Antibody Fv variants against DinI-like protein Z3305/ECs2939

The target was DinI-like protein Z3305/ECs2939 in prophage CP-933V of Escherichia coli O157:H7.

Target sequence: MRVEICIAKEKITKMPNGAVDALKEELTRRISKRYDDVEVIVKATSNDGLSVTRTADKDSAKTFVQETLKDTWESADEWFVR

Starting heavy (HC) and light (LC) chains, each numbered sequentially: VH: EVQLVQSGAEVKKPGSSVKVSCKASGYTDTSLDASWVRQAPGQGLEWMGEIDNISSTLYYAQKFQGRVTITADESTSTAYMELSSLRSEDTAVYYCARVDYFARKREHYWGQGTLVTVSS VL: NFMLTQPHSVSESPGKTVTISCTRSSGSIRSSPVQWYQQRPGSAPTTVIYRNNKRPSGVPDRFSGSIDSSSNSASLTISGLKTEDEADYYCQSEDKSLNEGVFGGGTKLTVL

Predicted structure:
């Protein structure tokens, strides 16, 4: 499974040092509880976006990943140490 | 040190629209989410919708049947909520609430509220 | 949809401890984190508990939150009650099937 997270350039440059790498690691850990061979990629782009590829069940996988991203973001004080 | 400042009170006619702004002032460690909550006179808190920071995903309460539109302008750190087809029962104080999930001391911010009066 | 049910009012004396309940009508209370908000008369709400049991910056440790699966409820506990704790208190959670926030009806705390 490949998860591609596009974050608007204006937002990503505001994020603390190490936050992007920590986010990739924590998302990989959480998604890997359900899916095999997980690769999480974060890109600086013009617009926010989420894509899930290299899986047989794209709709269910995208829903799960979107929910997991929201929960991971909202729990940042549990996994991100400054 | 972060403050949310909402736009001023409004008096609207039934059938019109209102757009409430919520500007964050001060330093934040990331872009903020924005949630919108209202409170009718003498009533409890009611969730209206939110925009999350990471994906700009919009969530709306079904109760409003598509009358709510939430937007954000990152360049000004301002979130907006627009309520259309106003009714007398939409008379309420409208609050924004925002969170900086990456702040060293996790802080939860609330705006001062915006009174919207829908008069017949 | 589910509802969050709170007692309409509670009262207790200064220096004592009060617990405010928040019972979920359907589905598990553990399905989504619970927040607690304080609203003093004439003021905007403030957050006193997030994600079941965590305190934001500036909230004293006499405020605590808990979850009980057997009663399907969340609780806000305030120890060492002070007169400034007199306020309305709301619990809030998320309906994940609708992606909607859900508030409890609110509890008026009186400190006598």
């Amino acid at each position: 499974m490949r998860v591609e997270i596009c974050i608007a350039k204006e937002k990503i440059t505001k994020m603390p040092n190490g936050a992007v790498d920590a986010l990739k690691e924590e998302l990989t850990r959480r998604i890997s509880k359900r899916y095999d061979d997980v690769e999480v990629i974060v890109k600086a782009t013009s617009n926010d976006g989420l894509s899930v590829t290299r899986t047989a069940d794209k709709d269910s996988a995208k829903t799960f990943v979107q929910e997991t991203l929201k929960d991971t973001w909202e729990s940042a004080d549990e996994w991100f140490v400054r | 040190e972060v403050q949310l400042v909402q736009s001023g009170a409004e008096v609207k006619k039934p059938g019109s629209s209102v757009k409430v702004s919520c500007k964050a002032s001060g330093y934040t460690d990331t872009s903020l989410d924005a949630s919108w909550v209202r409170q009718a006179p003498g009533q409890g808190l009611e969730w209206m919708g939110e925009i999350d920071n990471i994906s700009s995903t919009l969530y709306y309460a079904q109760k409003f049947q598509g009358r709510v539109t939430i937007t954000a302008d990152e360049s000004t750190s301002t979130a907006y909520m627009e309520l259309s087809s106003l009714r007398s029962e939409d008379t309420a104080v409208y609050y924004c609430a925002r969170v900086d999930y990456f702040a060293r001391k996790r802080e939860h911010y609330w705006g001062q509220g915006t009174l919207v009066t829908v008069s017949s | 949809n589910f509802m969050l049910t709170q007692p309409h009012s509670v009262s207790e004396s200064p220096g004592k401890t009060v617990t405010i309940s928040c019972t979920r009508s359907s589905g598990s209370i553990r399905s989504s984190p619970v927040q607690w908000y304080q609203q003093r008369p004439g003021s905007a709400p403030t957050t006193v508990i997030y994600r079941n049991n965590k305190r934001p910056s500036g909230v004293p440790d006499r405020f605590s939150g808990s979850i009980d699966s057997s009663s399907n409820s969340a609780s806000l506990t305030i120890s060492g009650l002070k007169t400034e704790d007199e306020a309305d208190y709301y619990c809030q959670s998320e309906d994940k099937s609708l992606n909607e926030g859900v508030f409890g009806g609110g509890t008026k705390l009186t400190v006598l």

All structures and binding outcomes here were computed predictions, and none was measured.

1. HC F102Y+R104V edited CDR-H3. F102 had rested against target P16, A19, W73, A76, W79 and F80, with a backbone hydrogen bond to target R82, whose positive charge lay near HC R104. Predicted binding was greatly weakened relative to the start, which remained the working design. No reliable pose emerged, so contacts could not explain the loss.

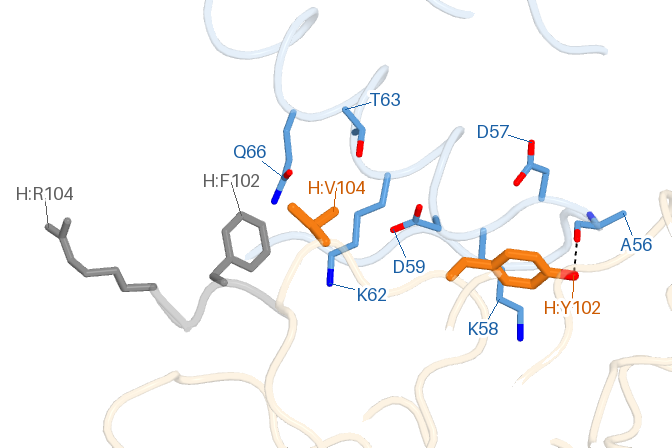
HC F102Y+R104V near target D57, K58 and K62, with the old binder overlaid on the new pose (old side chains gray, new ones orange, target residues blue). In every panel, a dashed line is a polar contact in that particular model; some don't hold up in repeat predictions, and the text doesn't count them.

2. HC D29F + LC K54R replaced the salt-bridge partners of target R82 and E78, respectively. The edits left predicted potency about the same and were not kept. HC F29 only grazed target K14, while LC R54 paired with both target D77 and E78. The added salt bridge may have offset the lost one.

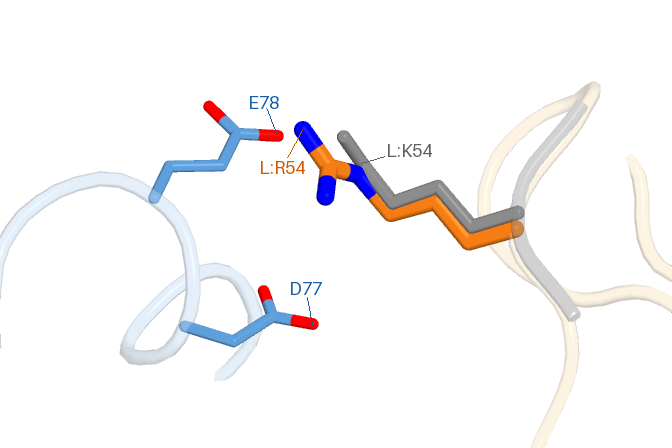
LC K54R with target D77 and E78.

3. LC Y50K+K54Y exchanged a framework tyrosine hydrogen-bonded to target D77 and a CDR-L2 lysine paired with target E78. The swap was predicted to make a far looser binder and was dropped. The Fv could not be placed with confidence. Perhaps these acids needed each partner in a particular place, since net charge had not changed.

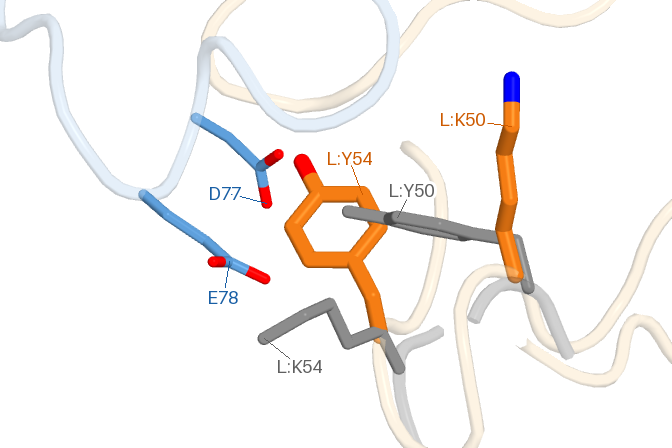
LC Y50K+K54Y with target D77 and E78.

4. HC T30E + LC Y50R altered residues that had touched target W73 and D77, respectively. The modelled complex was less tight than that of the working design, which stood. HC E30 paired with target R82 and LC R50 with target D77, but HC D29 and R106 lost their bridges to those same residues. The new charges apparently displaced existing partners.

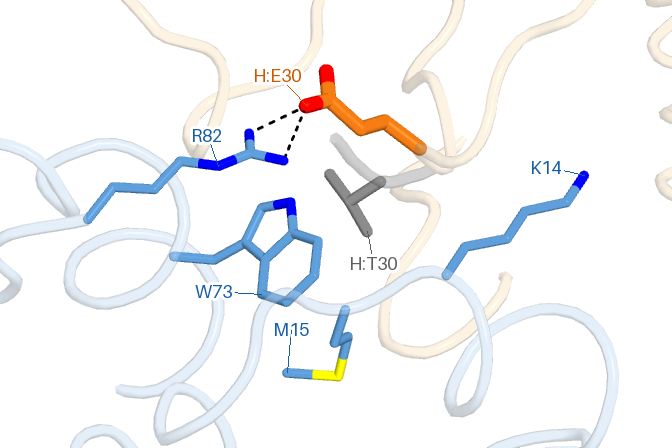
HC T30E with target K14, M15, W73 and R82.

5. HC N53D+Y101K changed two neighbours of target W73. N53 had also made a backbone hydrogen bond to target K11, and Y101 had leaned on target E74. The variant was computed to bind about as favorably as the working design, and it was set aside. HC D53 and K101 preserved those contacts, which probably explained the tie, although D53 added a hydrogen bond to W73.

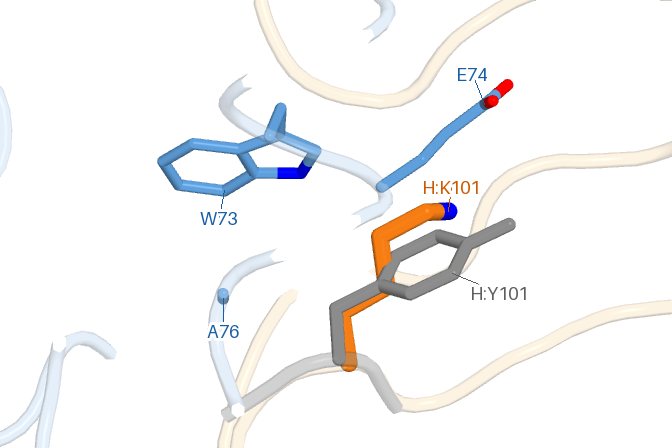
HC Y101K with target W73, E74 and A76.

6. HC D29V+S56P replaced the aspartate bridging to target R82 and a CDR-H2 serine hydrogen-bonded to target K11 and D48. This binder was predicted to engage the target far less tightly and was discarded. Its pose was uncertain. Proline lacks serine's hydrogen-bond donors and might have distorted the loop, but its effect was not isolated.

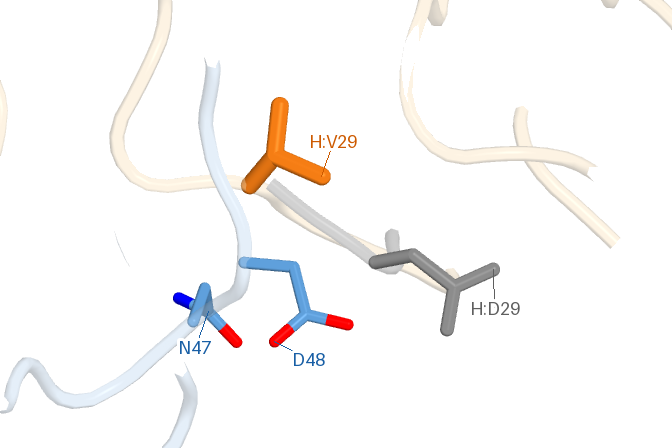
HC D29V near target N47 and D48, with the old binder overlaid on the new pose.

7. HC L58A+D100F changed CDR-H2 and CDR-H3 residues that had made no lasting target contact. The computed result was much weaker binding, and neither edit was kept. There was no dependable pose to explain it, though either original residue may have supported its loop's shape.

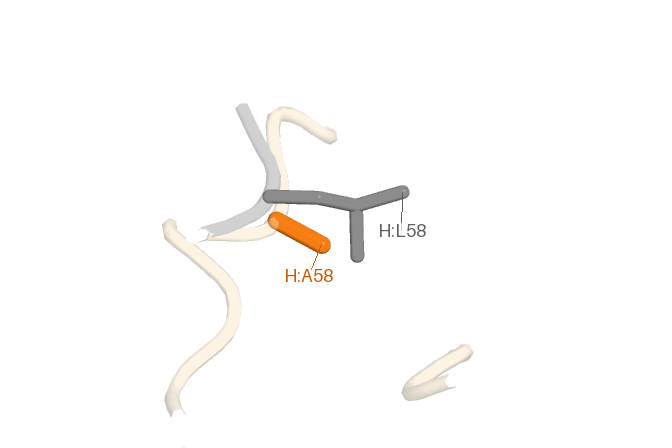
HC L58A, with the old binder overlaid on the new pose.

8. HC T28D+F102V replaced a threonine hydrogen-bonded to target K14 and the ring lying among target P16, W73 and F80. The pair rendered the binder far less potent in the prediction and was dropped. No convincing placement was found. Short, branched valine may have fitted that hydrophobic patch poorly, though T28D could also have been responsible.

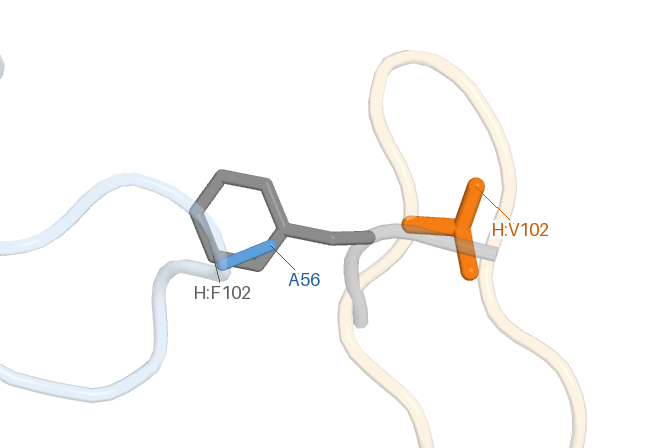
HC F102V near target A56, with the old binder overlaid on the new pose.

9. HC T30Y + LC K96I edited a contact with target W73 and a CDR-L3 salt bridge to target D71. The edits made a far looser predicted binder, so the working design stayed. The Fv docked differently, with HC Y30 against target C6, T45, N47 and D48, and LC I96 against target A56 and D57. Added bulk, lost charge or both may have disfavored the original pose.

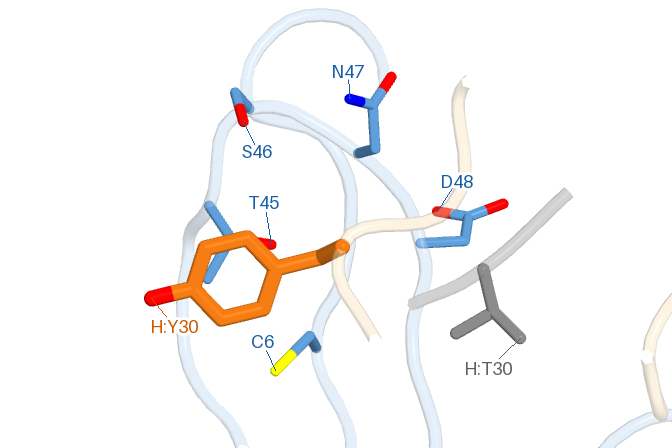
HC T30Y near target C6, T45, N47 and D48, with the old binder overlaid on the new pose.

10. HC D29K+D52L removed two aspartates, one paired with target R82 and the other, in CDR-H2, just reaching target K70. The modelled complex was tighter, and this variant became the working design. HC K29 only brushed target K14, while HC L52 settled against target K70 and W73. HC D33 gained a hydrogen bond to W73, and HC E74 a salt bridge to K14. Leucine plausibly suited the tryptophan ring and the lysine's hydrocarbon stem, although neither edit was tried alone.

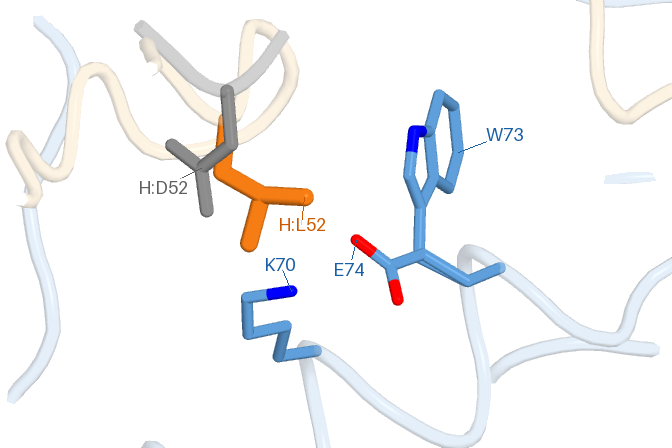
HC D52L with target K70, W73 and E74.

11. HC F102L+R106Q replaced the ring on the target's P16, W73 and F80 patch and an arginine that by then had no steady partner. The variant was predicted to bind more favorably than the working design, and both edits were carried forward. HC L102 lay against target M15, P16 and W73 and made a backbone hydrogen bond to target R82. HC Q106 hydrogen-bonded to the backbone of target E74. A better hydrophobic fit, the new polar contact or both could have accounted for the gain.

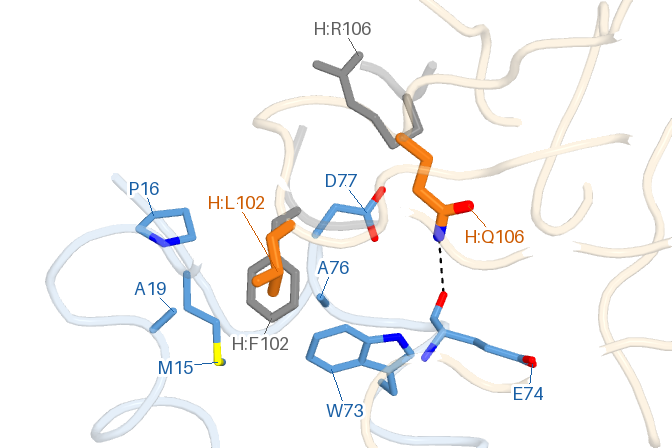
HC F102L+R106Q with target M15, P16, W73, E74 and D77.

12. HC K29Y + LC Y50A changed a lysine skimming target K14 and the tyrosine hydrogen-bonded to target D77. This binder was expected to engage the target about as tightly as the working design and was not adopted. HC Y29 stayed peripheral, and LC A50 made no lasting contact. LC R51 gained a salt bridge to D77, possibly compensating.

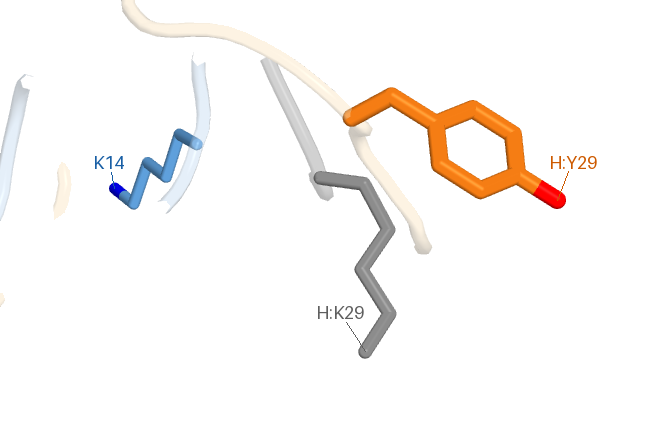
HC K29Y with target K14.

13. HC S31L+S55L enlarged two serines, the first faintly touching target K11 and K14, the second target D48 and L69. Predicted binding was essentially unchanged, and the working design stood. HC L31 met target K11 and W73, and HC L55 met target I5 and L69. However, HC L52, N53 and I54 each lost some packing, suggesting that contacts had merely been traded.

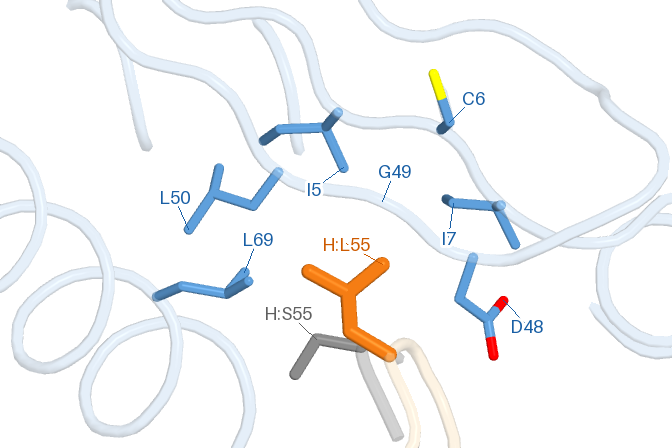
HC S55L with target I5, I7, D48 and L69.

14. HC K29D+S31L edited two CDR-H1 residues at the fringe of target K14, with S31 also near target K11. The pair left the binder neither clearly more nor less potent in the prediction and was not kept. HC L31 again reached target K11 and W73, while HC I54 lost target L69. HC D29 did not regain target R82, so charge at this position seemed to matter little.

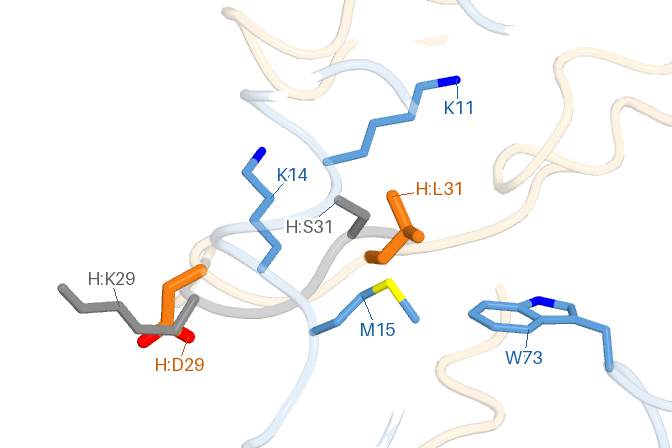
HC K29D+S31L with target K11, K14, M15 and W73.

15. HC S55K+Y59D replaced the serine near target D48 and L69 and a CDR-H2 tyrosine lying against target K70. The edits were predicted to make a looser binder and were dropped. HC D59 formed a salt bridge with K70, but HC K55 brought a positive charge beside that same lysine, and HC S56 lost its hydrogen bond to target K11. Repulsion and lost contacts may have outweighed the bridge.

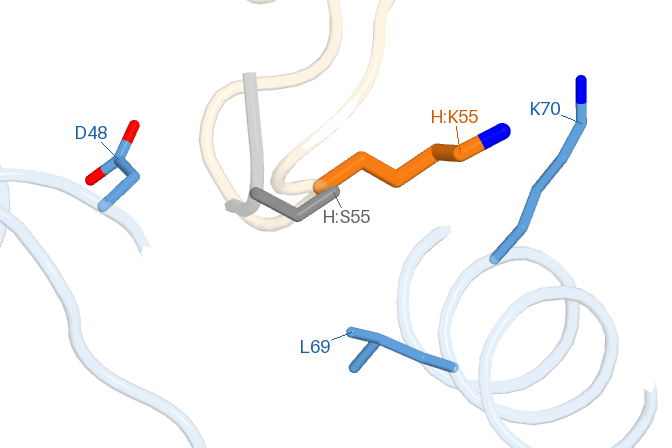
HC S55K with target D48, L69 and K70.

16. HC S55L+Y101R changed that same serine and the tyrosine resting on target W73 and E74. The modelled complex was slightly tighter, and the variant became the working design. HC L55 covered target I5, D48, G49 and L69, while HC R101 kept the tyrosine's contacts and added a salt bridge to target E74. Either edit could have helped, and packing lost by HC L52, I54 and S56 may have limited the gain.

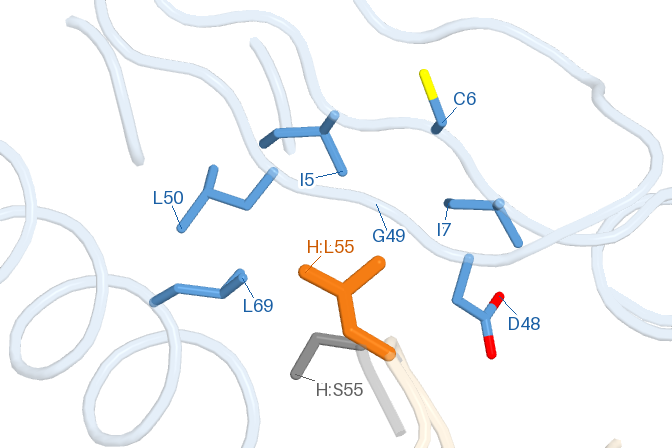
HC S55L with target I5, D48, G49 and L69.

The best design carried HC D29K+D52L+S55L+Y101R+F102L+R106Q and was predicted to bind far better than the start, with a confidently modelled interface.

Final sequence: VH: EVQLVQSGAEVKKPGSSVKVSCKASGYTKTSLDASWVRQAPGQGLEWMGEILNILSTLYYAQKFQGRVTITADESTSTAYMELSSLRSEDTAVYYCARVDRLARKQEHYWGQGTLVTVSS VL: NFMLTQPHSVSESPGKTVTISCTRSSGSIRSSPVQWYQQRPGSAPTTVIYRNNKRPSGVPDRFSGSIDSSSNSASLTISGLKTEDEADYYCQSEDKSLNEGVFGGGTKLTVL

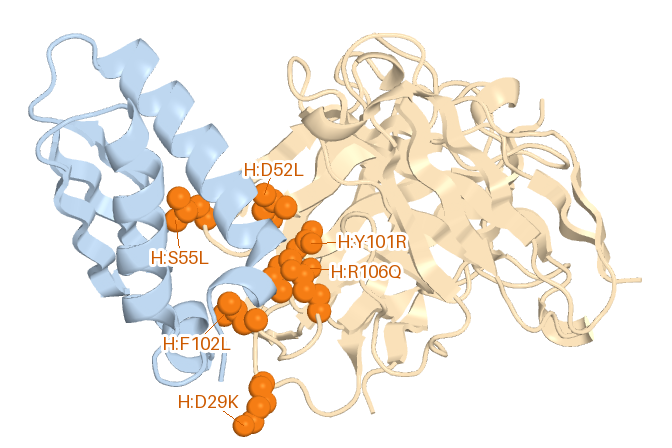
The whole final complex, with the target pale blue, the binder pale orange and side chains that differ from the start as orange spheres.

The predictions favored aliphatic side chains around target W73 and its neighbours: HC L102 against M15, P16, W73 and F80, HC I54 against I7 and W73, HC L52 along K70 and, more tentatively, HC L55 over I5 and L69. Around this core they favored complementary polar groups. HC R101 and Q106 and LC R51, K54 and K96 met the acidic target residues D71, E74, D77 and E78, while HC N53 and S56 hydrogen-bonded to target K11. HC position 29 tolerated either charge or an aromatic ring.

Because edits came in pairs, the warnings about single positions remained inferences. The predictions disfavored variants with tyrosine or valine at HC 102, glutamate or tyrosine at HC 30, proline at HC 56, or a basic residue at LC 50. They also argued against placing a lysine beside target K70 while removing HC Y59, and against replacing HC L58 and D100 together, even though neither steadily touched the target.